Side-chain changes in an antibody Fv designed against FliT

The target was the flagellar protein FliT from Comamonadaceae: MSQILIDYYKAIEDSSHKMLEAAKVEDWDGVVRYEGACAVLIEQLRHKARAEKLSPEHRSEKTRIMQRILRNDAQIRCLAEPWLEQFDSQFAGQPQLLH

The starting Fv, numbered sequentially along each chain, was: VH: EVQLVQSGAEVKKPGESLKISCKGSGYLLSLYVIAWVRQMPGKGLEWMGMIRFYNSRIRYSPSFQGQVTISADKSITTAYLQWSSLKASDTAMYYCARILGILGMTLGYWGQGTLVTVSS VL: DIVMTQTPLSSPVTLGQPASISCRSSQSLVTSNGYTLLSWLQQRPGQPPRLLIYKVSDRFSGVPDRFSGSGAGTDFTLKISRVEAEDVGVYYCMQSLQTPLTFGGGTKVEIK

Predicted complex (target, then binder):
Amino acid sequence: MSQILIDYYKAIEDSSHKMLEAAKVEDWDGVVRYEGACAVLIEQLRHKARAEKLSPEHRSEKTRIMQRILRNDAQIRCLAEPWLEQFDSQFAGQPQLLH
Amino acid sequence: EVQLVQSGAEVKKPGESLKISCKGSGYLLSLYVIAWVRQMPGKGLEWMGMIRFYNSRIRYSPSFQGQVTISADKSITTAYLQWSSLKASDTAMYYCARILGILGMTLGYWGQGTLVTVSS
Amino acid sequence: DIVMTQTPLSSPVTLGQPASISCRSSQSLVTSNGYTLLSWLQQRPGQPPRLLIYKVSDRFSGVPDRFSGSGAGTDFTLKISRVEAEDVGVYYCMQSLQTPLTFGGGTKVEIK
């Protein structure tokens, strides 16, 4: 039995959620691990989608899944930004360059 | 797993321009920082600079400031390294690497390298 | 710039025996938050570098536990507990405390 395309989207969402939960507790090593898992699943989905089309009854479910993934990614960015800005300041002596 | 795919080897003459590419996985651009690293034949590693995709901020090593241009196309998750006029001394292997800022700016994932040969 | 000095230049080892590589930085690699930004890279012959160790002692994903890092201040060590044939290559330390990011000169590990 072949795995249907919607199951790939669900697996990607699960990894995205784990990545967000890791970020919330500042488990940044975990964030890197789950990002790697997402990248693998996305590549598998791209490959599978060349041969199969999402069934019509799953299109709205895919849309909702993708919206939740994007929301997770935005939250992760907000959580990481102060950490990244702190690291940017450790390269002090370089002016902010562009307008 | 996570892969950076670089453009193919280049054979050029002095004075020619060149733009090489590094295509990454199109995921989570907010944490995406790409560095360029030079390795001259038989030599060690030299950090050339980096670009953070989210805000297009670029940092160059002083040794490479004004010598190369680093840029990115966020829509295809691709970083570029560019020379306006190549010199024979630019002959080297050029790697891109993903900086993992949240792990202390370490170079966590590497491309396969692009060999650039500049000879008359 | 922070200068990174590696010793030895070459480390021939008998298969199955330990190897130890030293790295010294010209200044402290500690952030204001207490992180020490020292990494170890491996470059096998004909391959790109790969990350082994970051923040002195943390193994990156997929790195065997025979690789370990230690050190404090300006003195750091990479150890391979039992060298295997696939461990042949050049090892670099790297600092990421400040730009430019700088590397040690490399230590070649080879089987004798």

All structures and outcomes here came from computational prediction rather than measurement, and real binding may differ.

The first candidate, heavy Y27R, was predicted to bind about as well as the starting design, which remained the reference, meaning the best design so far. The tyrosine had only grazed target E35 and I42, whereas the arginine formed a salt bridge with target D73. A positive charge seemed acceptable among these acidic residues, though it brought no advantage.

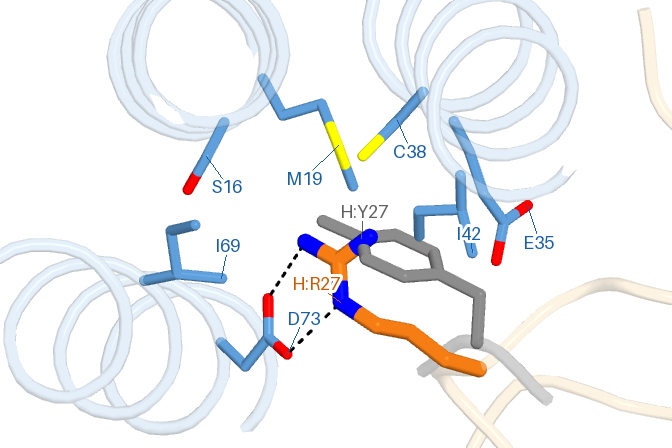
Heavy Y27R near target E35, I42 and D73, with the old side chain in gray, the new one in orange and target residues in blue. These views use one predicted model apiece and draw its polar contacts as dashes; the discussion ignores those that don't recur across predictions.

Heavy S56V with heavy M105N gave a better predicted binder, and both changes were carried forward. The valine rested against target Q96, where the serine had found no lasting partner. At heavy position 105, asparagine lay against target F87 as methionine had. Either change could have supplied the gain.

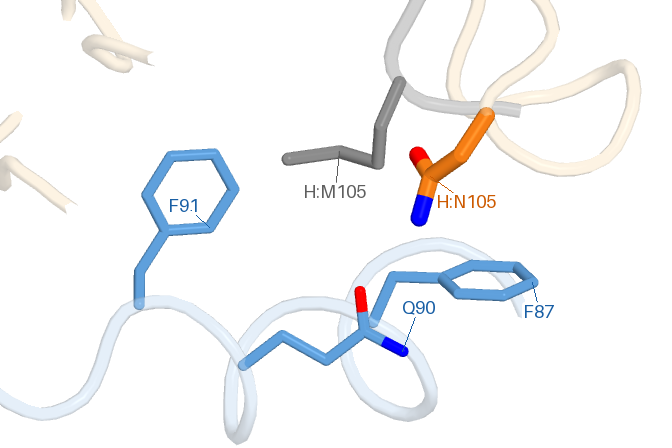
Heavy M105N beside target F87, Q90 and F91.

Heavy L28I with heavy R52V was predicted to bind far more weakly than the new reference. Heavy L28 had nestled against target M19 and D73, and heavy R52 had formed a salt bridge with target D88. The candidate could not be placed reliably on the target. Valine cannot supply that charge pair, and isoleucine branches closer to the backbone than leucine, so both changes were plausible causes.

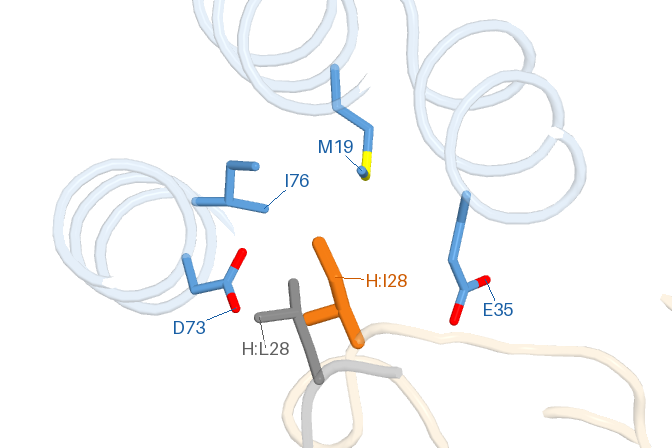
Heavy L28I among target M19, E35, D73 and I76.

Heavy L28V with heavy R59Y was also far inferior by the score, again without a trustworthy model of the complex. The shorter valine may have fallen short of target M19 and D73. Heavy R59 had hydrogen-bonded to the backbone of target Q90 and leaned on target F91, an arrangement that a rigid tyrosine might not reproduce.

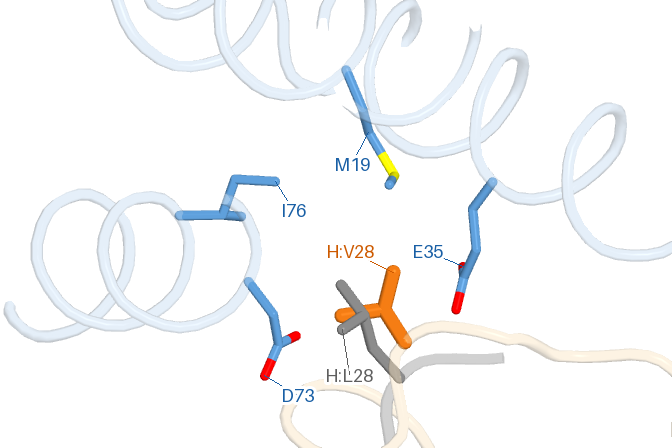
Heavy L28V with target M19, E35, D73 and I76.

Light L97Q with light L101Y was predicted to bind more tightly, and this candidate became the reference. Light L97 had only brushed target Q90, and light L101 had lacked a steady contact. Now light Q97 made backbone hydrogen bonds with target Q86 and Q90, while light Y101 lay against Q90 and hydrogen-bonded to it. Tyrosine offers both a flat ring and a hydroxyl, which probably suited the glutamine amide. The whole Fv also shifted, gaining contacts that included a salt bridge from heavy K23 to target E43, while heavy I102 left target V31. The benefit therefore could not be assigned to one change or one bond.

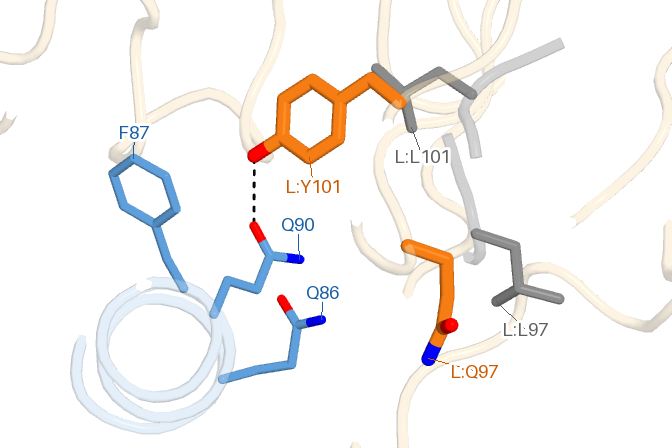
Light L97Q and L101Y near target Q86, F87 and Q90.

Light F60I was expected to hurt binding. The isoleucine sat against target D29, which the phenylalanine had hardly reached. Elsewhere, heavy Y27 gained packing with target M19, E35 and C38, and the heavy K23 salt bridge disappeared. These mixed effects did not clearly explain the decline.

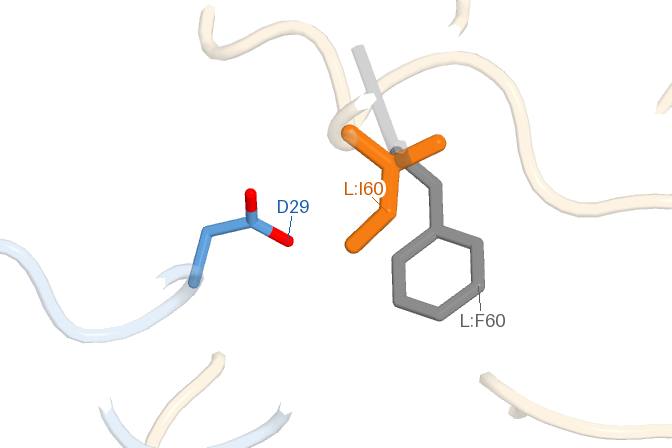
Light F60I next to target D29.

Heavy Y27H with light S96H made a far poorer predicted binder. Heavy H27 packed against target C38 and I42, more contact than the tyrosine had made, but light H96 lost the serine's backbone hydrogen bond with target Q90. Also gone were the heavy K23 salt bridge, the backbone hydrogen bond from heavy L28 to target E35, and the contact of heavy M50 with target F87. A bulky ring at light position 96 may have disturbed the fit, although that change was not tested alone.

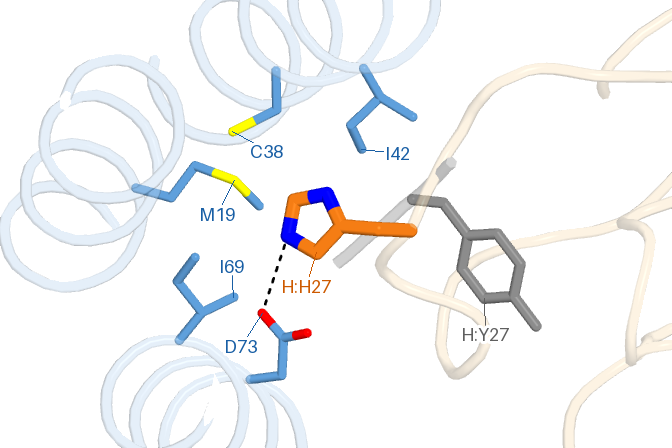
Heavy Y27H near target C38, I42 and D73, with the old binder overlaid on the new pose.

The candidate carrying heavy G104L and light Y101E was predicted to bind much worse. No dependable pose emerged, leaving only the old contacts as a guide. Glutamate removed the ring and hydroxyl that had engaged target Q90, and leucine added bulk where the glycine had just skimmed target W83. Either might have unsettled the interface.

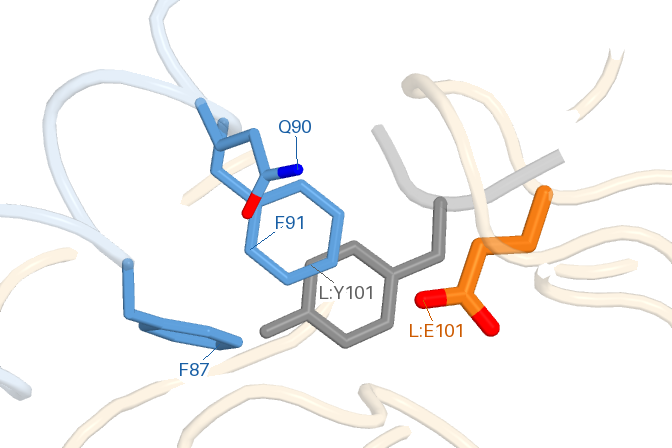
Light Y101E beside target F87, Q90 and F91.

Heavy I102L left predicted binding essentially unchanged and was not kept. The isoleucine had packed against target W28 and made a backbone hydrogen bond with target W83. The leucine lacked that bond but touched target W28, V31 and L84. This hydrophobic patch apparently accepted either shape.

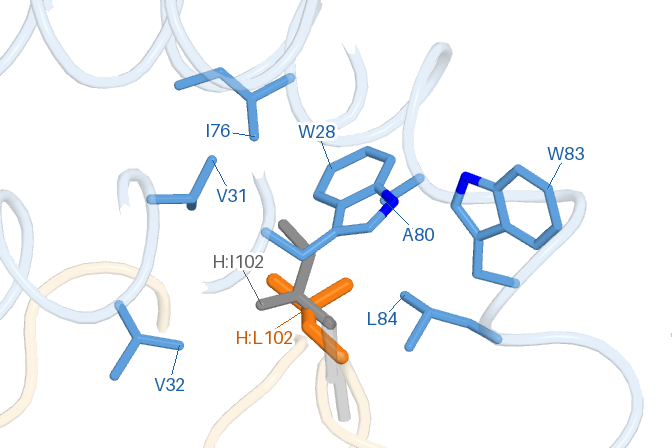
Heavy I102L among target W28, V31, W83 and L84.

Heavy L31Q with heavy Y109F was roughly level by the score, so the reference stood. Heavy Q31 kept the leucine's contact with target L84 but not with F87, and heavy F109 met target V32 as the tyrosine had. Heavy I102 gained packing with target V31 and V32, while heavy L28 parted from target M19 and heavy M50 from target F87. The gains and losses may have cancelled.

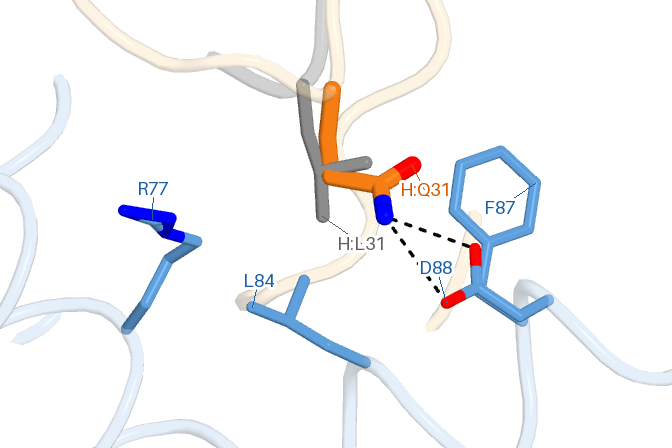
Heavy L31Q near target R77, L84, F87 and D88.

With heavy Y27E, the Fv was predicted to bind more weakly. The tyrosine's faint contacts with target E35 and I42 gave way to none that persisted, and neighboring heavy L28 lost both its packing with target M19 and its backbone hydrogen bond with E35. Heavy R52 also came close to the like-charged target R77. Since arginine had been tolerated at heavy position 27, repulsion between glutamate and the nearby target acids was a reasonable inference.

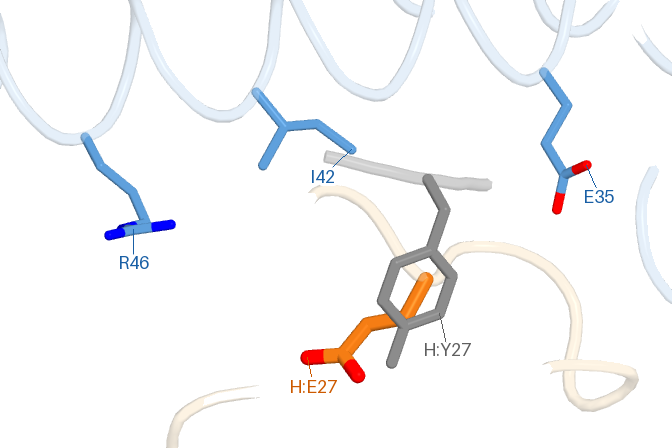
Heavy Y27E with target E35, I42 and R46.

Heavy S30N combined with light S96H was expected to hurt greatly, and the complex could not be modelled with confidence. Heavy S30 had hydrogen-bonded to target D73 and R77, and light S96 had made its backbone bond with target Q90. Larger side chains may have crowded these close polar contacts. Both candidates containing light S96H had now fared very badly, which cast suspicion on it without isolating it.

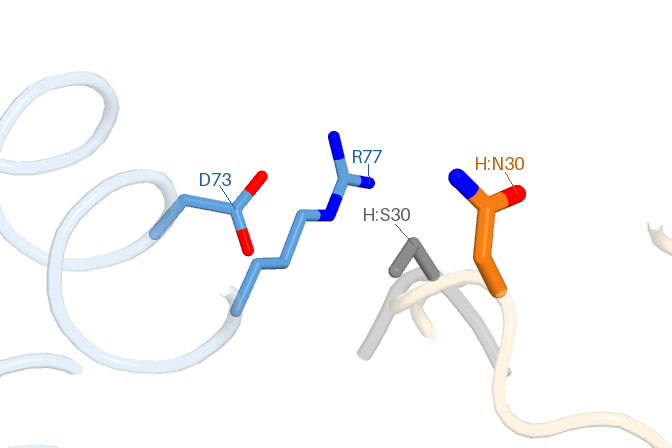
Heavy S30N beside target D73 and R77.

Heavy L103F was inferior to the reference by the score. The leucine had contacted both target W28 and V32, whereas the phenylalanine kept only W28. Heavy V2 also lost touch with target G36, and heavy M50 with target F87. Both side chains are hydrophobic, so the likely difficulty was the shape of the broad, rigid ring.

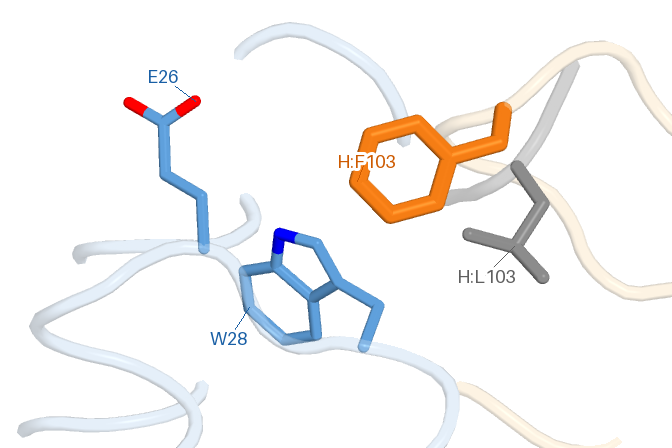
Heavy L103F near target E26 and W28, with the old binder superimposed on the new pose.

Heavy V33L with heavy N105S yielded a poorer predicted binder. Heavy L33 retained the valine's contacts with target F87 and F91. Heavy S105 still touched F87 but lacked the asparagine's hydrogen bond to target Q86, perhaps because it was too short. The heavy K23 salt bridge was lost too, and extra packing by heavy I102 and L103 evidently did not compensate. The effects of the two changes could not be separated.

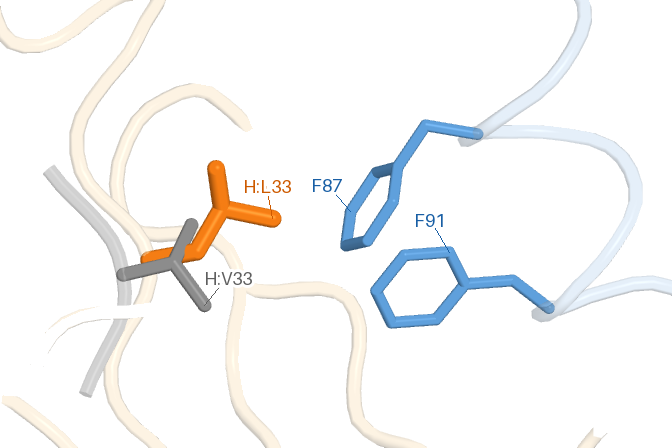
Heavy V33L against target F87 and F91.

Heavy G101I was predicted to bind far more tightly and became the reference. The glycine had offered a backbone hydrogen bond to target W83, whereas the isoleucine packed against target W83, L84 and F87. Covering these nonpolar side chains was the likeliest source of the gain. Heavy Y27 also settled against target M19, E35 and C38. The improvement came despite the loss of the heavy K23 salt bridge, the contact of heavy V33 with target F91, and a hydrogen bond from heavy R59 to the backbone of target A92.

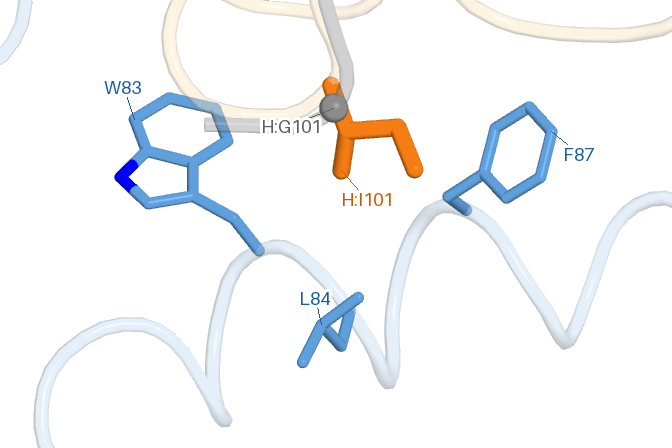
Heavy G101I with target W83, L84 and F87.

That candidate was the best overall and a far better predicted binder than the start. It carried heavy S56V, G101I and M105N together with light L97Q and L101Y: VH: EVQLVQSGAEVKKPGESLKISCKGSGYLLSLYVIAWVRQMPGKGLEWMGMIRFYNVRIRYSPSFQGQVTISADKSITTAYLQWSSLKASDTAMYYCARILIILGNTLGYWGQGTLVTVSS VL: DIVMTQTPLSSPVTLGQPASISCRSSQSLVTSNGYTLLSWLQQRPGQPPRLLIYKVSDRFSGVPDRFSGSGAGTDFTLKISRVEAEDVGVYYCMQSQQTPYTFGGGTKVEIK

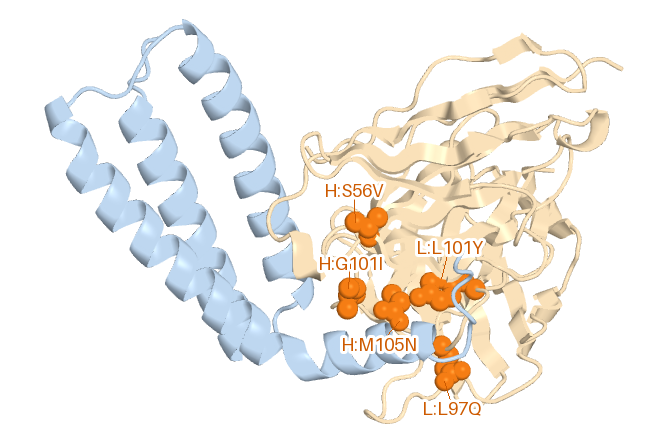
The final complex, with the target in pale blue, the binder in pale orange and side chains that differ from the start as orange spheres.

Above all, the predictions favored aliphatic side chains in the heavy chain's third binding loop: isoleucine at 101 against target W83, L84 and F87, isoleucine or leucine at 102 against target W28 and V31, and leucine at 103 against target W28 and V32. Beside this hydrophobic center, they favored hydrogen-bonding partners for target Q86 and Q90, supplied by heavy N105 and light S96, Q97 and Y101, although these were only varied in paired changes. The best model also kept heavy L28 against target M19 and D73, a small serine at heavy 30, heavy R59 against target F91, and salt bridges from heavy R52 and R98 to target D88 and E35, respectively.

The predictions disfavored glutamate at heavy 27, where tyrosine or arginine served, as well as phenylalanine at heavy 103 and isoleucine at light 60. With less certainty, because the changes came in pairs, they argued against isoleucine or valine at heavy 28, replacing the arginines at heavy 52 and 59, adding bulk at heavy 30, heavy 104 or light 96, and placing an acid at light 101.